# Shaping a nanobody against uracil-DNA glycosylase

A loop proline, with aspartates close by on either side, marks this site on uracil-DNA glycosylase, a DNA repair enzyme from Actinomycetota. The binder is a nanobody of 118 residues. All structures and binding outcomes here are computed, not measured in the lab.

Target: MVSRSEQNPNHRPAQQGRVVQPAVRHSQSQQRPPRTAGEQFSEAVKRRAEELVAQIHPDWELPHVHIVLAKALAEAEAGQRILPAQENILRAFRVPPSEVRVLIVGQDPYPTPGHAVGLSFSAELPQGVPYPKSLVNIFTEYEQDLGLSRPQSADLSPWLDQGVMLLNRVLTVRAGQAGSHRNGGWEQITEAAVRQISENPQFAAILWGRPAQQLAPIIGKERCVMSPHPSPLSAYRGFFGSKPFSRVNQILVDRGADPVDWDLSR

Starting nanobody: QVQLVESGGGLVQAGGSLRLSCAASGFISSIRNIAWFRRAPGKEREFVAAIFFAGGEIFYTDSVKGRFTISRDHAKNTVSLQMNSLRPEDTAVYYCATKLFGDPRRYWGQGTRVTVSA

Predicted starting complex, target first:
Amino acid sequence: MVSRSEQNPNHRPAQQGRVVQPAVRHSQSQQRPPRTAGEQFSEAVKRRAEELVAQIHPDWELPHVHIVLAKALAEAEAGQRILPAQENILRAFRVPPSEVRVLIVGQDPYPTPGHAVGLSFSAELPQGVPYPKSLVNIFTEYEQDLGLSRPQSADLSPWLDQGVMLLNRVLTVRAGQAGSHRNGGWEQITEAAVRQISENPQFAAILWGRPAQQLAPIIGKERCVMSPHPSPLSAYRGFFGSKPFSRVNQILVDRGADPVDWDLSR
Amino acid sequence: QVQLVESGGGLVQAGGSLRLSCAASGFISSIRNIAWFRRAPGKEREFVAAIFFAGGEIFYTDSVKGRFTISRDHAKNTVSLQMNSLRPEDTAVYYCATKLFGDPRRYWGQGTRVTVSA
Repeated sequence: MVSRSEQNPNHRPAQQGRVVQPAVRHSQSQQRPPRTAGEQFSEAVKRRAEELVAQIHPDWELPHVHIVLAKALAEAEAGQRILPAQENILRAFRVPPSEVRVLIVGQDPYPTPGHAVGLSFSAELPQGVPYPKSLVNIFTEYEQDLGLSRPQSADLSPWLDQGVMLLNRVLTVRAGQAGSHRNGGWEQITEAAVRQISENPQFAAILWGRPAQQLAPIIGKERCVMSPHPSPLSAYRGFFGSKPFSRVNQILVDRGADPVDWDLSR
Repeated sequence: QVQLVESGGGLVQAGGSLRLSCAASGFISSIRNIAWFRRAPGKEREFVAAIFFAGGEIFYTDSVKGRFTISRDHAKNTVSLQMNSLRPEDTAVYYCATKLFGDPRRYWGQGTRVTVSA
């Protein structure tokens, strides 16, 4: 029997579990599971969460990640489409935390099905599909800041090989519902990750927009490149011309590290 | 495998100049940048300067800005580091290093010693 789950805030607290306090107020021969905050998750959801967490690099210290991930998986078990694909939810954590030199913070995954890949701002898109608008603006600034040719792919994963971490503060979203998993626990997990990588003395961050900039006290403002967000709603208010890529490289070199090679061409 | 050979190190008095050279061979079309690092006695290796081949960008660590100049000679596949106004704290073994397209590893030369006497 599958149960499950969950909910809530999301659409309801993920449900499932089995069997705790009170499976007992049902009116039929089959008992209805109890409805409590923090409902038990089905064994399938728990097992899937453990499976996904086992794929991250073992040096990450992400308190409560199993629980927060299980809440999103319980929504998926109940039929809600959750993005990105489950195997990509924790993708940013596959590299060791000791190898992270630059953090780029996003808010939450793209809510359009087929866009989100578990790395902030990065997308894998079929030929001819328009890029997300923020990524278009990021590439415009990339060309102007670095003097490089415009990338021919929306895939930013080559930056991971340079020690760049592309991390959303919130790692899941309901399809079509931007922001739907905010304040559901992901922010504490991603903040713990940011605290951990900030221990590297040769670390710097790019913080676009006010929500991302809330991390600046944790990181230290002197290691942060801050500007308005690349969204069309804010990019003309100072994202364009902010030179985030060369500025973050200067922070790294002043700390004795080599600069990131941002070039996404082949 | 790419190979990097540094040359031009030596002993110089404070205020003097040296020119280091980094000659690259093997996989040259895949080279994305050449960087100089240095290791002072008792310290960790630290970044000095880099030149990126595609965009032409140049970076210097703050302590060498205005004194050191990195340049590339495309015809000879060499990158040079002109070091002017040398100070005793510039004493180190200097290494050139590179990254290749599609390879996350950094490749190192064997190093050339620079000693700046007071």

Numbering runs sequentially along each chain, not by an antibody scheme. At the start, binder F47, A50, F52 and F59 surround that proline, target P259. Binder R106 forms a salt bridge with target D258, and binder R32 with target D261. Each round makes a replacement in the baseline, the best design so far.

## Round 1: G55L

Binder G55, in CDR2, grazes target L146, G147 and L148. Does G55L retain, exceed or fall short of the baseline's binding?

Prediction: It falls far short. The variant has no reliable pose, so contacts cannot explain the loss. The loop may lack room for a side chain in this design.

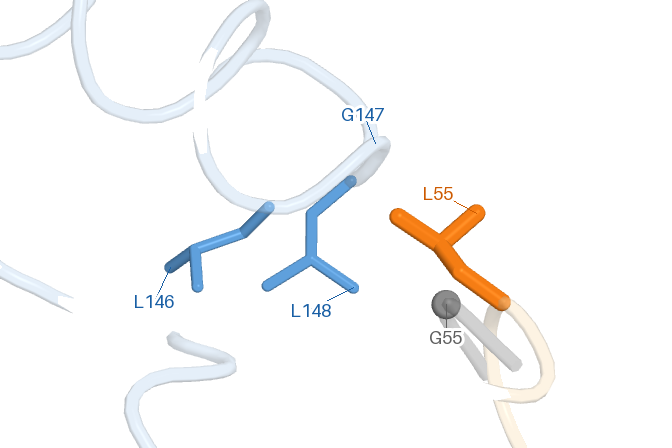
G55L laid onto the baseline pose, with the old residue gray, the new one orange and target L146, G147 and L148 blue. Dashes in these pictures mark polar contacts in a single prediction; the discussion ignores those that don't recur across predictions.

## Round 2: G55F

With an aromatic ring replacing that same glycine, does G55F bind more tightly or more loosely?

Prediction: Far more loosely. Again no dependable pose emerges, suggesting that the starting design needs glycine's small size or flexibility here.

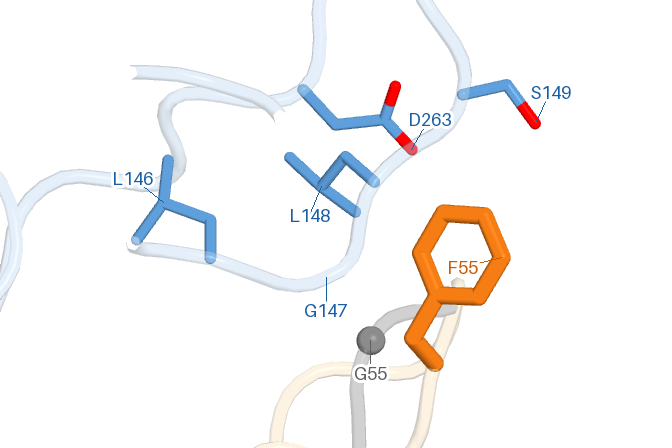
G55F beside target L146, G147, L148, S149 and D263.

## Round 3: K99D

Binder K99, in CDR3, lightly contacts target D161 and Q162. Would K99D make a stronger or weaker binder?

Prediction: Much weaker. The nanobody cannot be placed with confidence. The new negative charge is probably repelled by this acidic surface.

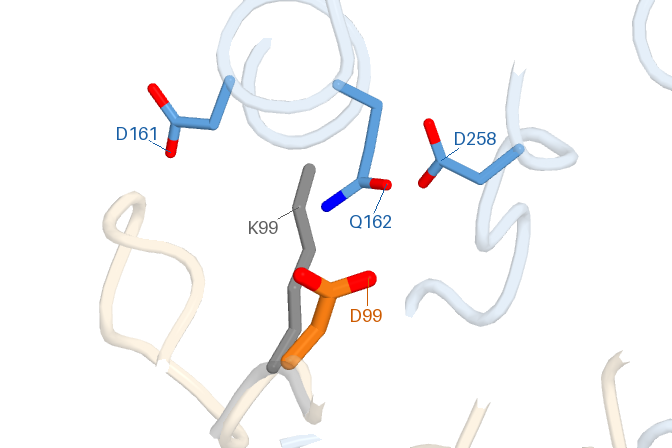
K99D laid onto the baseline pose, near target D161, Q162 and D258.

## Round 4: N33R

Binder N33, in CDR1, only just reaches target D261. How does N33R change binding?

Prediction: It boosts binding, and N33R joins the baseline. R33 forms a salt bridge with target D258, likely helped by its length and positive charge. Binder R32 gains a salt bridge to target D263 and binder F59 meets target V253, while binder R106 loses its packing against D258.

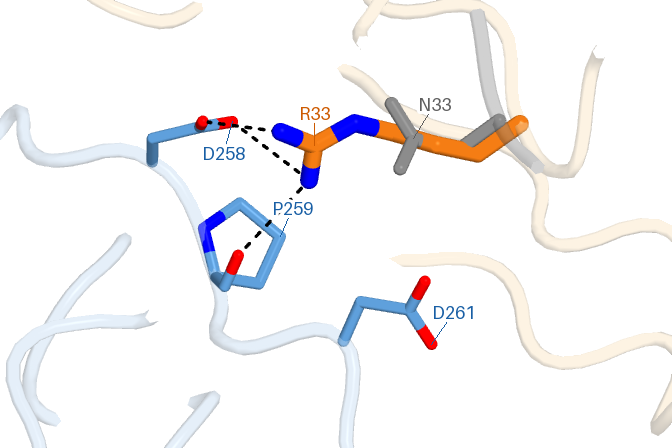
N33R with target D258, P259 and D261.

## Round 5: R32K

Binder R32, in CDR1, pairs with target D263 and hydrogen-bonds to the backbone of target D263 and S265. What does R32K do to binding?

Prediction: It severely impairs binding. Lysine keeps the salt bridge but loses the backbone bonds. Charge alone seems a poor substitute for arginine's broad, hydrogen-bonding guanidinium group.

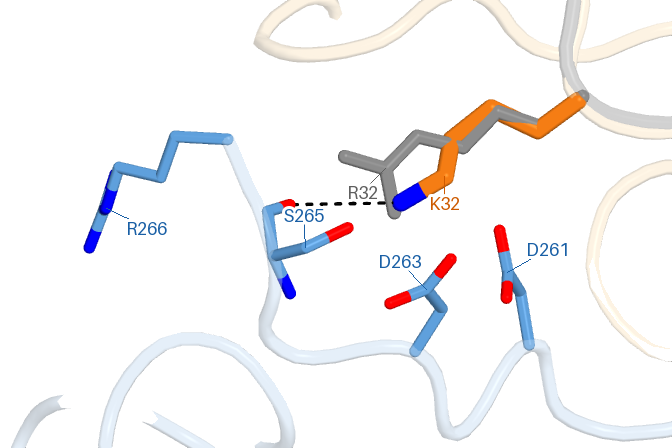
R32K with target D261, D263, S265 and R266.

## Round 6: F59S

Binder F59, in CDR2, rests against target N249, V253 and P259. Does F59S leave affinity intact?

Prediction: No, affinity drops sharply. No credible pose is found. Small, polar serine presumably cannot cover the nonpolar valine and proline.

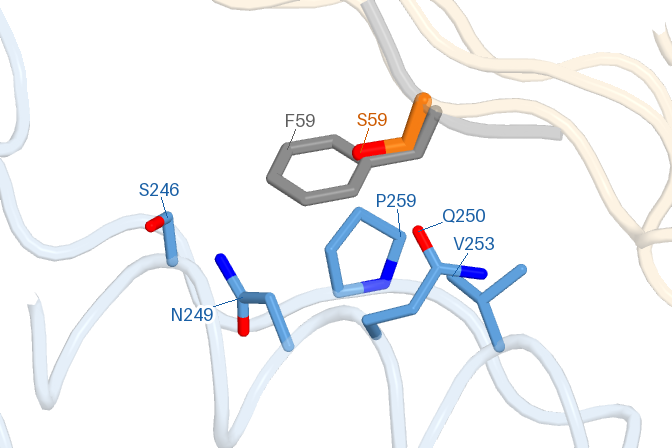
F59S near target N249, V253 and P259.

## Round 7: R33Y

Binder R33 holds a salt bridge to target D258. Does R33Y match, exceed or fall short of the baseline?

Prediction: It falls far short. The binding position becomes uncertain, plausibly because neutral tyrosine cannot replace the charge pairing.

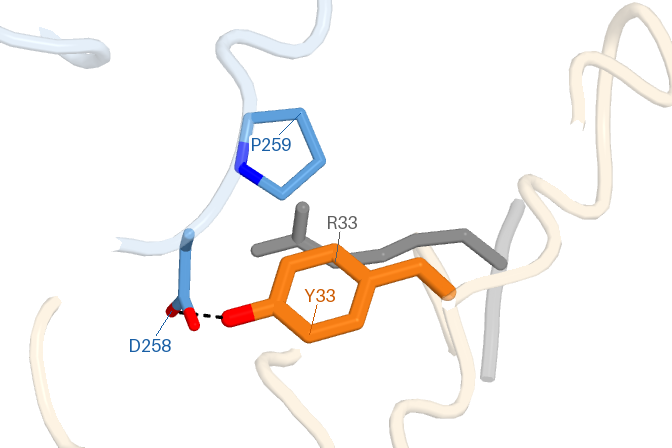
R33Y beside target D258 and P259.

## Round 8: F59A

The ring of binder F59 still covers target N249, V253 and P259. Does F59A tighten or loosen binding?

Prediction: It loosens it greatly. As with serine, there is no reliable pose. Alanine is nonpolar, so lost bulk is the likelier shared problem.

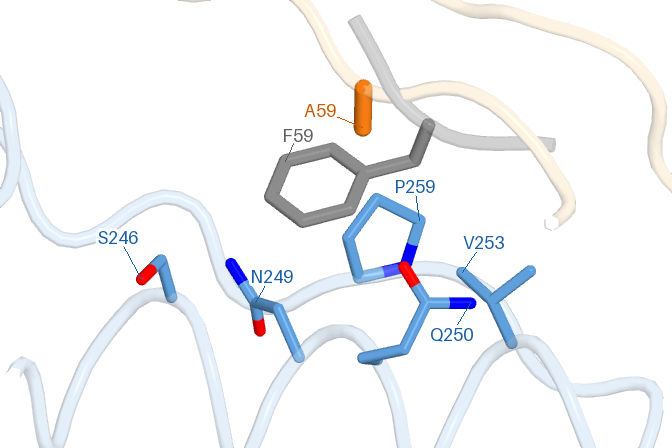
F59A near target N249, V253 and P259.

## Round 9: F59M

F59M offers the same target patch a long, flexible side chain. Is the result a stronger or weaker binder?

Prediction: Weaker. Methionine touches target N249, Q250 and V253 but leaves P259, which a flat ring may cover better. Elsewhere, binder R106 gains packing on target D258 as binder F47 loses it, and binder E57 parts from target D145 and L146.

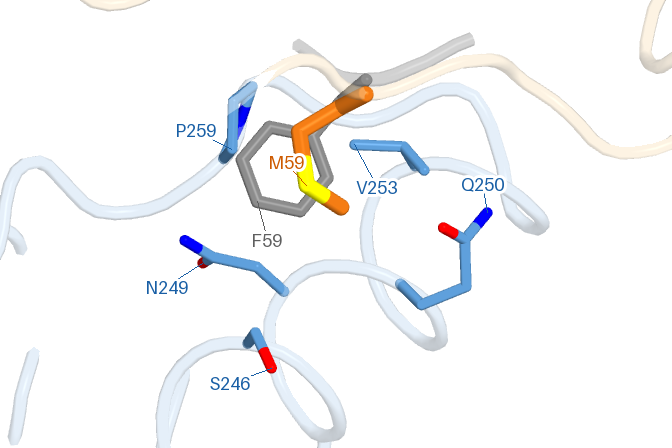
F59M with target N249, Q250, V253 and P259.

## Round 10: F52L

Binder F52, in CDR2, lies across target P259, V260 and D261. How does F52L change binding?

Prediction: It boosts binding, and F52L is carried forward with N33R. Leucine touches only D261, but binder A54 now meets target D263, and binder P104 meets target D161. Binder F47 loses its backbone hydrogen bond to target G256, and binder E57 leaves target L146 and the like-charged D145. The smaller side chain may let the nanobody settle more favorably.

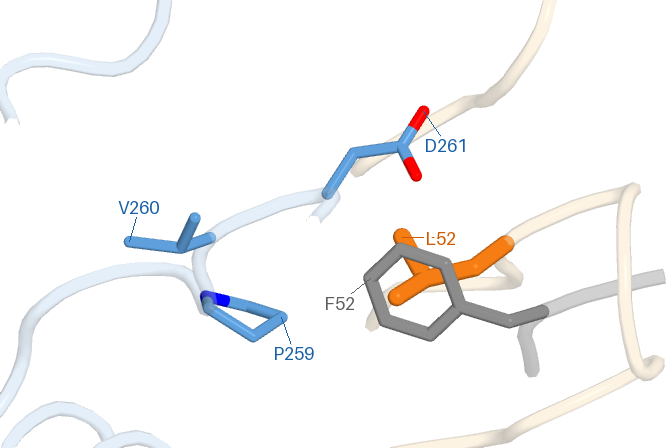
F52L with target P259, V260 and D261.

## Round 11: R33Y

Besides pairing with target D258, binder R33 now hydrogen-bonds to target Q162 and the P259 backbone, close to the positive target R101. What does R33Y do in this setting?

Prediction: It greatly impairs binding. Tyrosine lies against D258 and hydrogen-bonds to it, but arginine's salt bridge and other bonds are gone. Binder R32 shifts toward target Q162 and D261, losing its D263 salt bridge and S265 bond, so the damage appears to spread along CDR1.

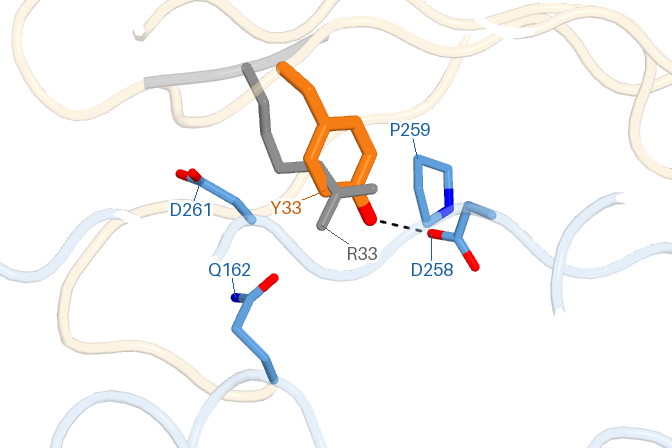
R33Y with target Q162, D258, P259 and D261.

## Round 12: P104S

Binder P104, in CDR3, sits against target D161. Does P104S leave affinity as it is?

Prediction: No, affinity increases, and P104S enters the baseline. Serine touches the same aspartate, so the contacts do not explain the gain. Relaxing proline's backbone constraint may help.

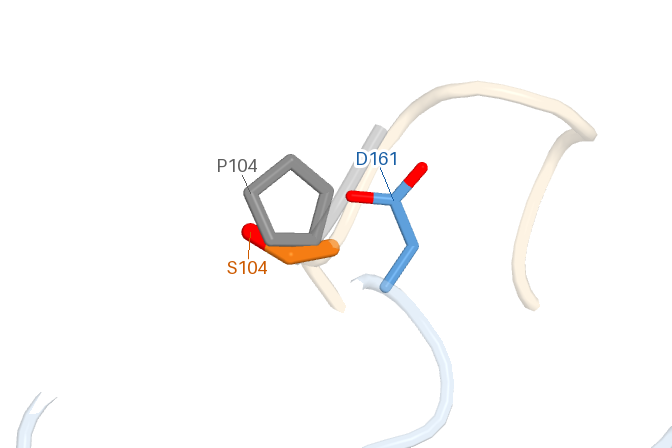
P104S beside target D161.

## Round 13: F59V

Binder F59 continues to contact target N249, V253 and P259. Does F59V retain, exceed or fall short of the baseline's binding?

Prediction: It falls far short, with no trustworthy pose. Valine is hydrophobic but probably too short to span the patch.

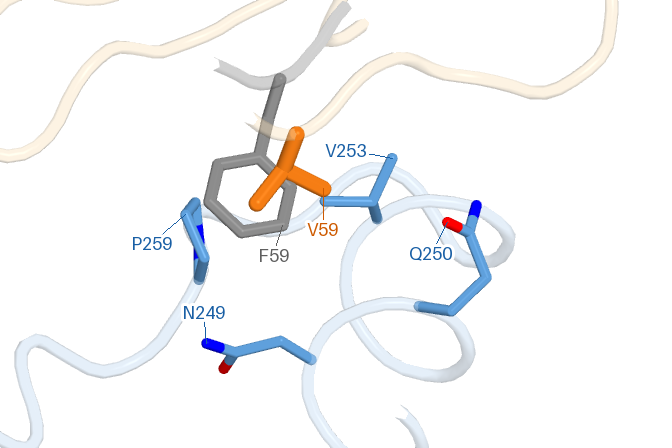
F59V near target N249, Q250, V253 and P259.

## Round 14: R106N

Binder R106, in CDR3, forms a salt bridge with target D258. Does R106N bind more tightly or more loosely?

Prediction: Far more loosely. No settled pose emerges. Asparagine lacks arginine's charge and reach, and binder R33 apparently cannot compensate at D258.

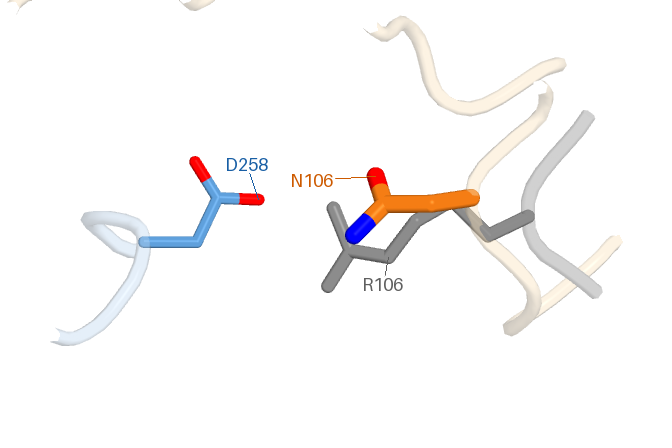
R106N near target D258.

## Round 15: R32K

In this baseline, binder R32 pairs with target D263 and hydrogen-bonds to the backbone of target S265. Would R32K now be stronger or weaker?

Prediction: Much weaker. This time even the pose is uncertain, which again suggests a need for arginine's hydrogen-bonding geometry.

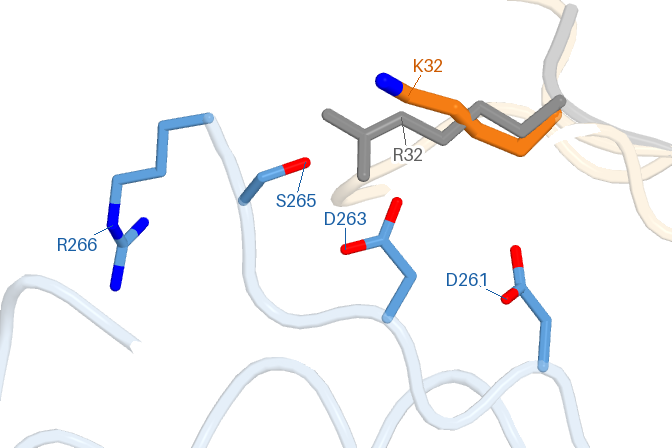
R32K laid onto the baseline pose, near target D261, D263, S265 and R266.

## Round 16: G55L

Binder G55 now just brushes target L148. How does G55L change binding here?

Prediction: It boosts binding and is kept. Leucine nestles against target G147 and L148, likely adding useful nonpolar contact. Hydrogen bonds form from binder R32 to the target D263 backbone, and from the binder D103 backbone to target D161. Binder A54 and F59 lose touch with target D263 and N249, respectively. Given round 1, the intervening replacements may have made room for leucine, though none can be singled out.

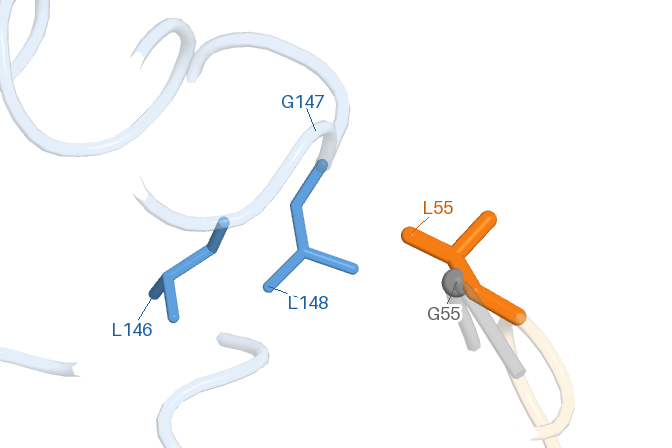
G55L with target L146, G147 and L148.

## What this target wants

The best design is N33R+F52L+G55L+P104S. It is predicted to bind far better than the start, with a confidently modelled interface.

Final nanobody: QVQLVESGGGLVQAGGSLRLSCAASGFISSIRRIAWFRRAPGKEREFVAAILFALGEIFYTDSVKGRFTISRDHAKNTVSLQMNSLRPEDTAVYYCATKLFGDSRRYWGQGTRVTVSA

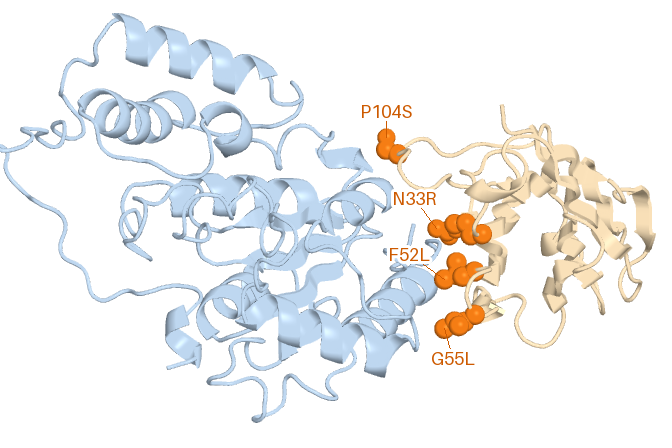
The whole final complex, with the target pale blue, the binder pale orange and side chains that differ from the start as orange spheres.

The predictions favor positive side chains facing the target's aspartates: arginine at binder 33 and 106 for target D258, arginine at binder 32 for target D263 and the nearby backbone, and lysine at binder 99 near target D161. They also favor a hydrophobic cover over target V253 and P259, supplied by binder F59 alongside framework F47.

Around this core, they prefer leucine at binder 52 and serine at 104. Leucine at 55 helps with the other replacements present but hurts in the starting design, so a rejected replacement can merit another try once the interface shifts. The predictions disfavor lysine at 32, tyrosine at 33, asparagine at 106, a reversed charge at 99 and loss of the ring at 59.